# Nanobody design against a HIT family protein

Target, a HIT family protein from an unclassified Paenibacillus: MDCLGCRIANGIEPGLNIVYANEYITCVLDIDPFNEGHTLILPKKHYWDVDEMDAETAHAVMDASQKLSALFKRLYQPDGIRIIADGGKFNDLTHYHMHVLPRYEGDGLLWGEPLHPDGAGGRLGETRLRMVEALIEKEPMLKKAMDTLEFLSQDAASNEASSTSSKV

Starting nanobody, numbered sequentially rather than by an antibody scheme: QVQLQESGGGLVQAGGSLRLSCAASGSTLSTYNMGWYRQAPGKEREQVAGISSDGDTGYADSVKGRFTISRDNDTVYLQMNSLKPEDTAVYYCAAFDPSKPTVGYEPDYWGQGTQVTVSS

Predicted complex (target, then binder):
């Protein structure tokens, strides 16, 4: 499959500003940087989203981000470091890449406030339980650690027409 | 050690074609990512094409549509069509060992180079 991210990560796309690479990853400067030093970390294997990566590659991505963060502190003395990766339809490269860039007070990178908040802050308890239950369903070894929570939920459910707790 | 040897350079009229080859001795190229670079007099060496071990290809804007990189297990090729005088340079084959860490962007092995001269 033709993938620009794969060509970048494997050094076959001409005109790149590659800073560092190893067996698992390549670090390349972003061509439209927010601040000087803005770098992308790309795995050499084709992964779209973070949950697809093998552990060794995921560790290499994080190790590279640590190396870049330390490097930026030495070179630029920034006020902070931003690390971000978008997935799904928000990943316009269709190849996993982590942004690492130095940040400064007043640099204008102040977005991400929702235009229409949906009230998720008022649903934290419900959301927690949904997430915990879903984790147990996909990772059965977690079920033994969570048996006490399932038992307590059954006691609450016996007083209401309520939740579907898995008995598997 | 991988040793790379280019062939196929020469003198050609503008609009003509040449086909460069790059062969390895003592080893196969099947696991390496490969590139073609060129260096004109007084200029820095630049990558013009690359090909991964899986056969994916990339090209510099200055050669897109005119140059084609390809490979088999032991040889990498650069087909150069519609040649222009500005394509005049020494052309180098290069290999990247994906298992070796690197700082900056630098091939692990280089060929000796082959001269391409395009007359107007």
């Amino acid at each position: 499959m033709d993938c620009l991210g794969c060509r970048i990560a494997n050094g076959i796309e001409p005109g790149l500003n590659i800073v560092y690479a190893n067996e698992y990853i390549t670090c390349v400067l972003d061509i439209d940087p927010f601040n000087e030093g803005h770098t992308l970390i790309l795995p050499k294997k084709h992964y779209w989203d973070v949950d697809e990566m093998d552990a060794e590659t995921a560790h290499a991505v994080m190790d590279a981000s640590q190396k870049l963060s330390a490097l930026f502190k030495r070179l630029y003395q920034p006020d902070g470091i931003r690390i971000i990766a978008d997935g799904g339809k928000f990943n316009d490269l269709t190849h996993y890449h982590m942004h690492v860039l130095p940040r400064y007070e007043g640099d204008g990178l102040l977005w991400g406030e929702p235009l229409h908040p949906d009230g998720a802050g008022g649903r934290l308890g419900e959301t927690r339980l949904r997430m915990v239950e879903a984790l147990i369903e996909k990772e059965p070894m977690l079920k033994k650690a969570m048996d006490t929570l399932e038992f307590l939920s059954q006691d609450a459910a016996s007083n209401e027409a309520s939740s579907t707790s898995s008995k598997v | 050690q991988v040793q790379l040897q280019e062939s196929g350079g020469g003198l050609v009229q503008a609009g003509g074609s040449l086909r460069l080859s790059c062969a390895a001795s003592g080893s196969t190229l099947s696991t390496y990512n490969m590139g073609w670079y060129r260096q004109a007099p007084g200029k820095e060496r630049e990558q013009v094409a690359g090909i991964s071990s899986d056969g994916d290809t990339g090209y510099a804007d200055s050669v897109k549509g005119r140059f084609t990189i390809s490979r088999d297990n032991d040889t990498v090729y650069l087909q150069m069509n519609s040649l222009k005088p500005e394509d005049t340079a020494v052309y180098y084959c290069a290999a990247f060992d994906p298992s070796k860490p690197t700082v900056g962007y630098e091939p692990d092995y280089w060929g000796q180079g082959t001269q391409v001269t395009v007359s107007s």

All structures and outcomes here come from computation, not experiment.

## The binder loops beside target G11 and I12

Q: Do S99E, K100E and Y105L, all in CDR3, leave the target bound more firmly than the starting design does?

A: No, less firmly by prediction, and the variant has no reliable pose. Binder Y105 packs on target G11 and I18 and hydrogen-bonds to the G11 backbone, a bond leucine's side chain cannot make. The glutamates also bring negative charge near target E23. Either could hurt, and the start remains the incumbent.

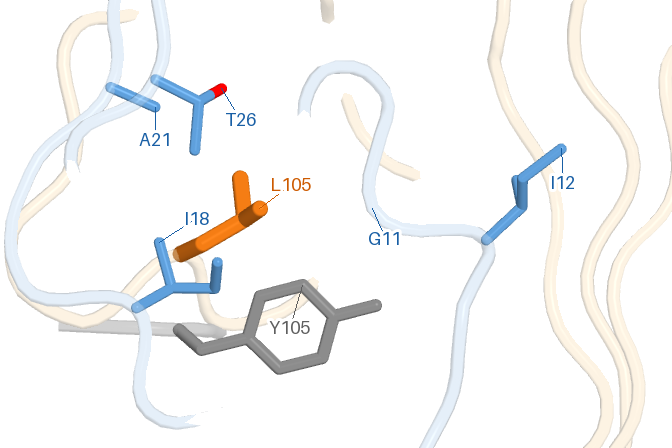
Y105L near target G11, I12, I18 and A21, with the old side chain gray, the new one orange and target residues blue. Each close-up shows one of several predicted models, with close polar atoms joined by dashes; only those that persist from model to model count as bonds in the text.

Q: What do I51V and S52Y in CDR2 do to target engagement?

A: Probably much weaker engagement, with no trustworthy model of the complex. Both original residues only graze target I12. Tyrosine may be too bulky to replace serine there, though the pair is not separated. Neither mutation is kept.

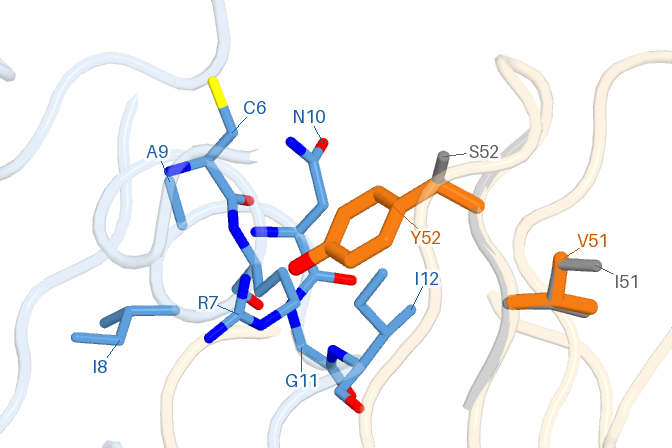
S52Y and I51V overlaid on the incumbent's pose, beside target residues C6 to I12.

Q: Do D56L in CDR2 and D108S in CDR3 impair binding?

A: No, predicted binding improves. Binder D56 only brushes target M1, C6 and I12, whereas leucine packs against C6, R7 and I12. This patch, including arginine's hydrocarbon stem, plausibly suits a nonpolar partner. Position 108 makes no steady contact either way. Elsewhere, binder P101 gains packing on target Y20, while binder T102 loses its packing on A21. Both mutations enter the new incumbent.

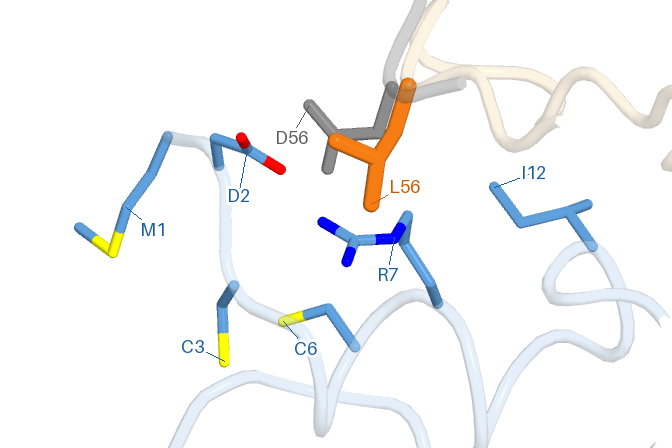
D56L with target M1, C6, R7 and I12.

## CDR3 and its surroundings, from target N10 to E23

Q: By your best estimate, do S99P and Y105F strengthen, weaken or preserve binding?

A: They weaken it, by this estimate. In the incumbent, binder Y105 hydrogen-bonds to the target N10 backbone and packs on G11, I18 and A21. Phenylalanine packs on N10, G11 and I18 but, lacking the hydroxyl, loses the bond. Proline grazes target E23 just as serine does, though it could constrain the loop. Both are dropped.

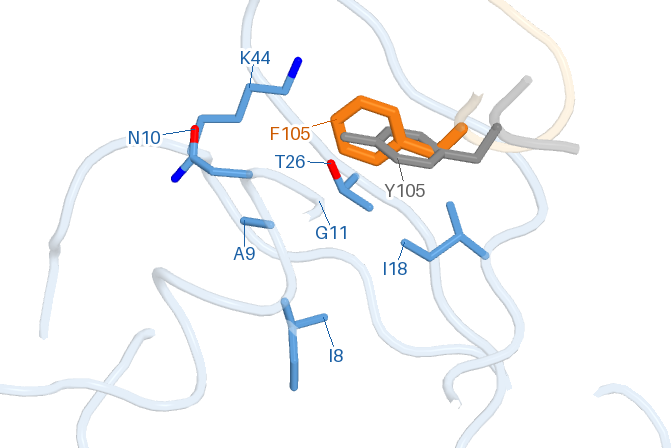
Y105F among target N10, G11 and I18.

Q: Does T102M leave the target bound more firmly than the incumbent does?

A: No, about as firmly in the model. Binder position 102 forms a backbone-to-backbone hydrogen bond with target A21, and methionine retains it. A main-chain contact would explain why the side chain matters little. The incumbent keeps threonine.

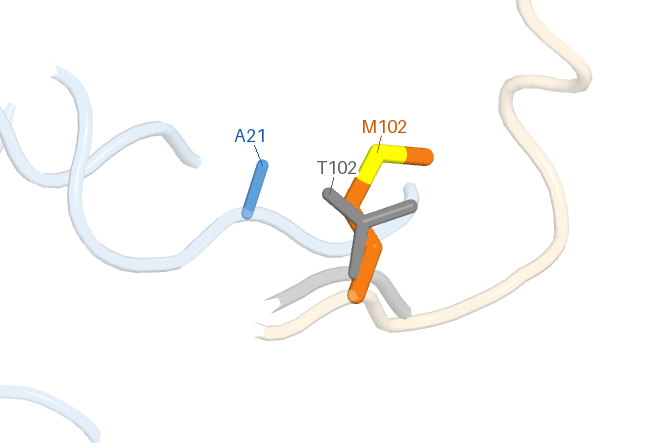
T102M beside target A21.

Q: What consequence do you predict for N33S in CDR1 together with S99D?

A: Probably far weaker engagement, and no dependable pose emerges. Binder N33 hydrogen-bonds to the target N10 backbone, which the shorter serine may not reach. Aspartate at 99 again puts an acid near target E23. The two effects cannot be told apart, and the pair is discarded.

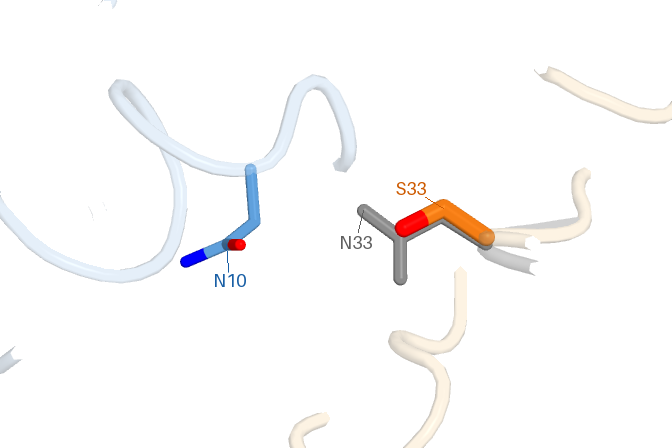
N33S beside target N10.

Q: Do L56N, K100R and S108D impair binding?

A: Yes, binding is predicted to suffer. Leucine's packing on target C6, R7 and I12 gives way to asparagine's faint contact with M1 and I12, the likeliest cause. Arginine at 100 skims target A21 and N22 as lysine does, and 108 still lacks steady contact. Binder P98 gains a backbone hydrogen bond to target K44 and binder T102 regains packing on A21, yet the incumbent stays ahead.

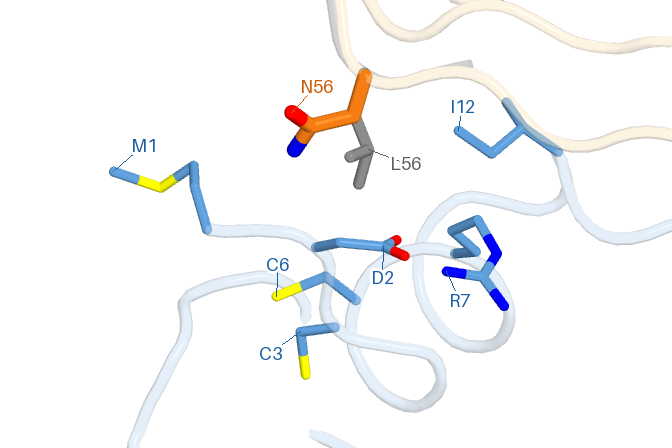
L56N with target M1, C6, R7 and I12.

Q: Would you expect P98K and P101A in CDR3 to strengthen, weaken or preserve binding?

A: They preserve it, by this estimate. Lysine at 98 keeps the backbone-to-backbone hydrogen bond that proline makes with target E23, and alanine at 101 still packs on target Y20 and N22. Neither proline ring appears essential, but with no gain the incumbent stands.

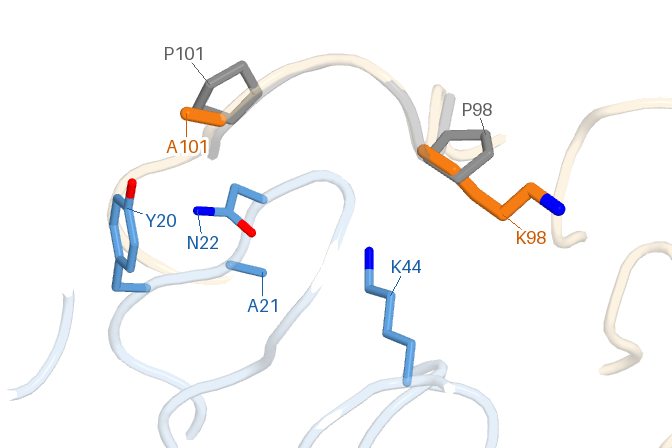
P101A and P98K near target Y20, A21, N22 and K44.

## Around target I12 and E23

Q: With S52G and L56A, is the target held more firmly than by the incumbent?

A: No, less firmly according to the model. Binder position 52 grazes target I12 before and after. Alanine at 56 merely brushes I12, giving up leucine's packing there and on C6 and R7, and binder P101 loses its packing on target Y20. This suggests that 56 needs reach as well as nonpolar character, although glycine may contribute. Neither mutation is adopted.

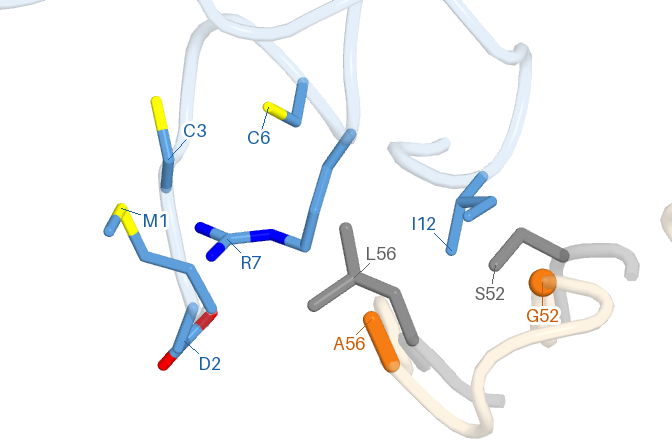
L56A and S52G near target C6, R7 and I12.

Q: How should G50I in CDR2 and V103Q in CDR3 affect engagement?

A: Probably much weaker engagement, without a credible pose. Binder G50 lies just against target I12, where a branched side chain may not fit. Binder V103 only skims target V19 and Y20, so its contacts say little about glutamine's part. The incumbent is unchanged.

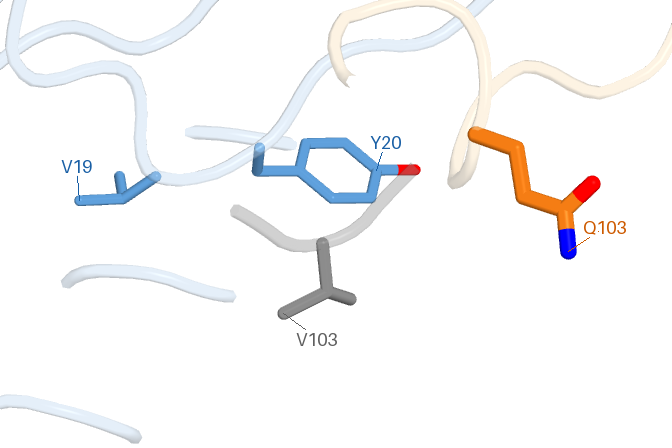
V103Q overlaid on the incumbent's pose, beside target V19 and Y20.

Q: Does G58A in CDR2 impair binding?

A: No, it improves predicted binding. Glycine hardly reaches target R7, I12 and P14, while alanine packs on R7, I12 and E13, so the added methyl seems to fill a small gap. Binder framework residue Q47 shifts its hydrogen bond from the target G11 backbone to that of I12. Binder P98 gains a backbone bond to target K44, and binder P101 loses packing on Y20. This lone mutation earns its own credit and joins the incumbent.

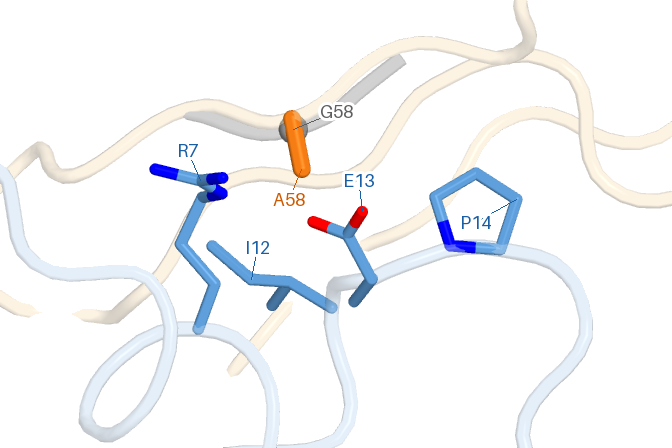
G58A against target R7, I12, E13 and P14.

Q: What is your estimate for S99T: stronger, weaker or preserved binding?

A: Preserved, by this estimate. Serine and threonine are both small and neutral, and each makes only marginal contact with target E23. The incumbent retains serine.

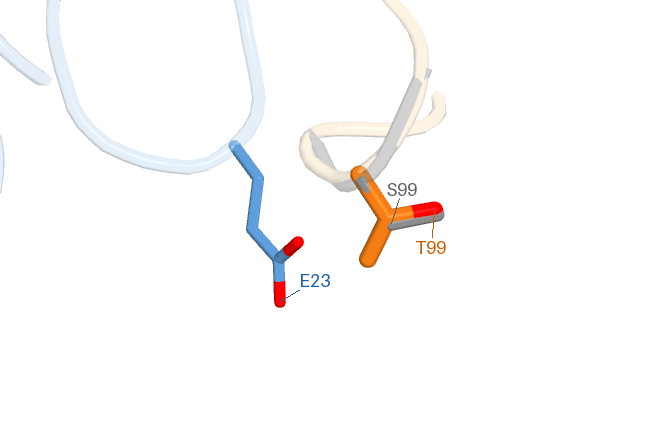
S99T beside target E23.

Q: Do G50K and S52G give a firmer hold on the target than the incumbent has?

A: No, the predicted hold is far weaker, and the binder cannot be placed with confidence. The original residues sit lightly against target I12, with binder S52 also near N10. S52G still allows a pose in round 9, while both variants that enlarge G50 lose theirs. Crowding at 50 is therefore a reasonable inference. Both mutations are set aside.

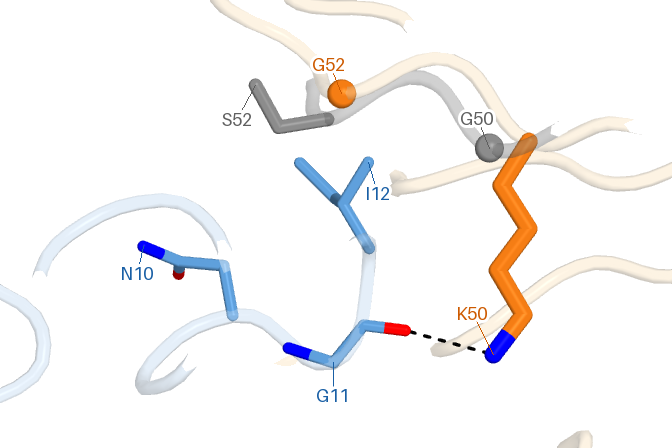
G50K and S52G near target N10, G11 and I12.

## The target's helix at C6 and strand at Y20

Q: What do you predict for engagement with S52N, S99K and T102Q?

A: Probably stronger engagement. Lysine at 99 packs on target E23, which serine only grazes, and its positive charge should suit that acidic neighbor. Asparagine at 52 still just brushes target N10 and I12, and glutamine at 102 keeps the backbone bond with target A21. Lysine makes the clearest new contact, but no variant tests it alone. All three pass into the new incumbent.

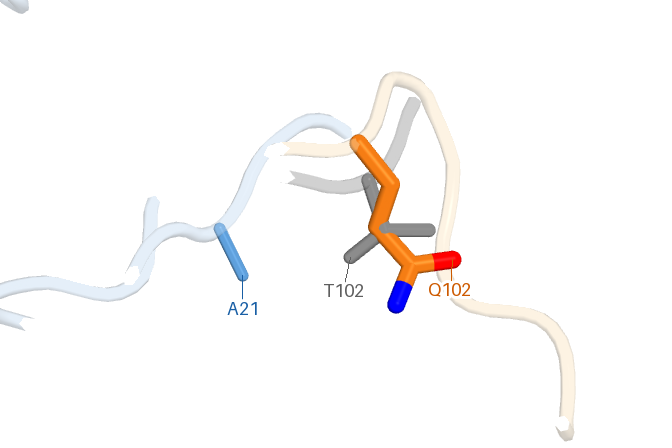
T102Q beside target A21.

Q: Do N52Y, P101M and G104L impair binding?

A: Yes, predicted binding is badly impaired, and no convincing pose remains. Binder G104 forms a backbone-to-backbone hydrogen bond with target V19, a close approach that leucine might obstruct. Methionine replaces a proline that packs on target N22, and tyrosine at 52 recurs from round 2, which also loses its pose. Any of these enlargements could be responsible, and none is kept.

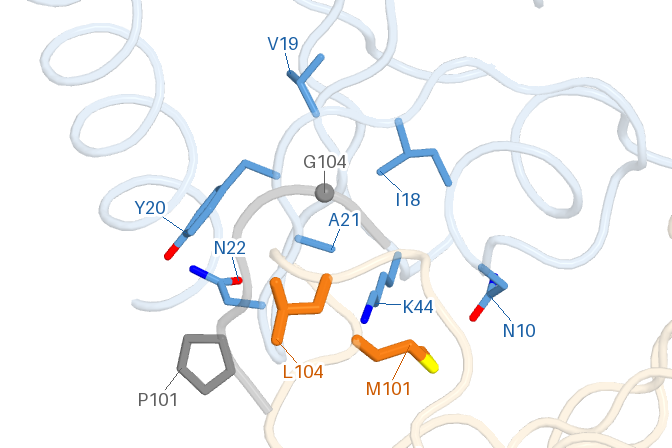
G104L and P101M overlaid on the incumbent's pose, along target V19, Y20, A21 and N22.

Q: Would you estimate that L56N alone strengthens, weakens or preserves binding?

A: It weakens binding greatly, by this estimate. Asparagine hydrogen-bonds to the target M1 backbone but gives up leucine's packing on C6, R7 and I12. Binder A58 also loses its packing on R7, while binder N52 gains some on I12. With the mutation isolated, the new polar bond appears a poor trade for nonpolar cover. Leucine stays.

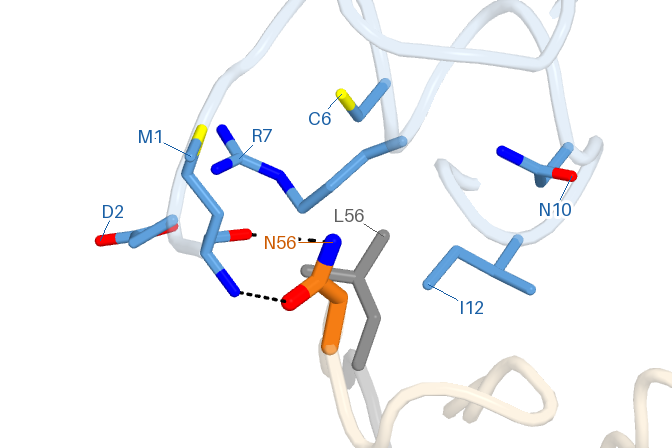
L56N with target M1, C6, R7 and I12.

Q: Does V103W leave the target bound more firmly than the incumbent does?

A: No, about as firmly by prediction. Tryptophan packs on target Y20, whereas valine only skims V19 and Y20. The contacts do not explain why this extra packing brings no gain. Valine is retained.

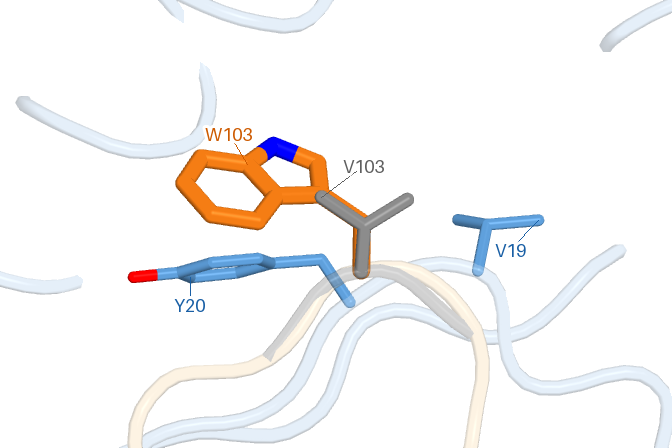
V103W beside target V19 and Y20.

## What this target wants from a binder

The best design overall is the incumbent from round 14, carrying S52N, D56L, G58A, S99K, T102Q and D108S. It is predicted to bind far better than the start, with moderate confidence in the modelled interface.

Final sequence: QVQLQESGGGLVQAGGSLRLSCAASGSTLSTYNMGWYRQAPGKEREQVAGINSDGLTAYADSVKGRFTISRDNDTVYLQMNSLKPEDTAVYYCAAFDPKKPQVGYEPSYWGQGTQVTVSS

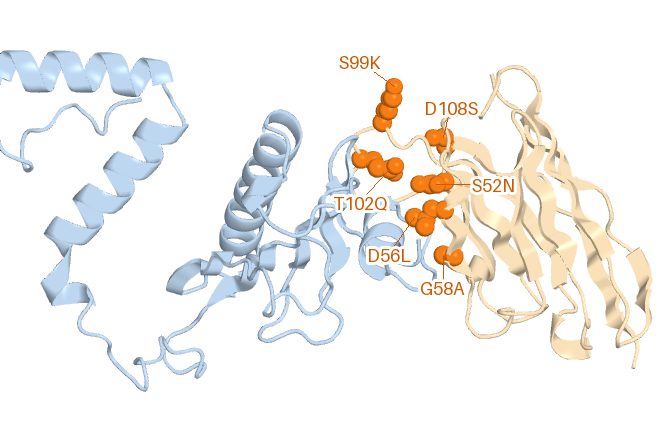
The whole final complex, with the target pale blue, the binder pale orange and side chains that differ from the start as orange spheres.

The predictions favor nonpolar cover over target C6, R7 and I12, with leucine at binder 56 and alanine at 58. These are the best-supported choices, since each is tested by a single mutation. Nearby, binder N33 and Q47 hydrogen-bond to the backbones of target N10 and I12, and binder Q47 and A60 pack on target P14.

In CDR3, the models favor keeping the backbone bonds from binder 102 and G104 to target A21 and V19, and from binder 98 to target K44. Side chains at 98, 102 and 103 have some latitude, and either proline or alanine at 101 packs on target N22. Tyrosine at 105 covers target G11, I18 and A21, and lysine at 99 appears to suit target E23.

The predictions disfavor a short or polar residue at 56. They also caution against enlarging G50 or G104, tyrosine at 52, an acid at 99, and replacing N33 or Y105, though each of these warnings rests on mutations made in combination.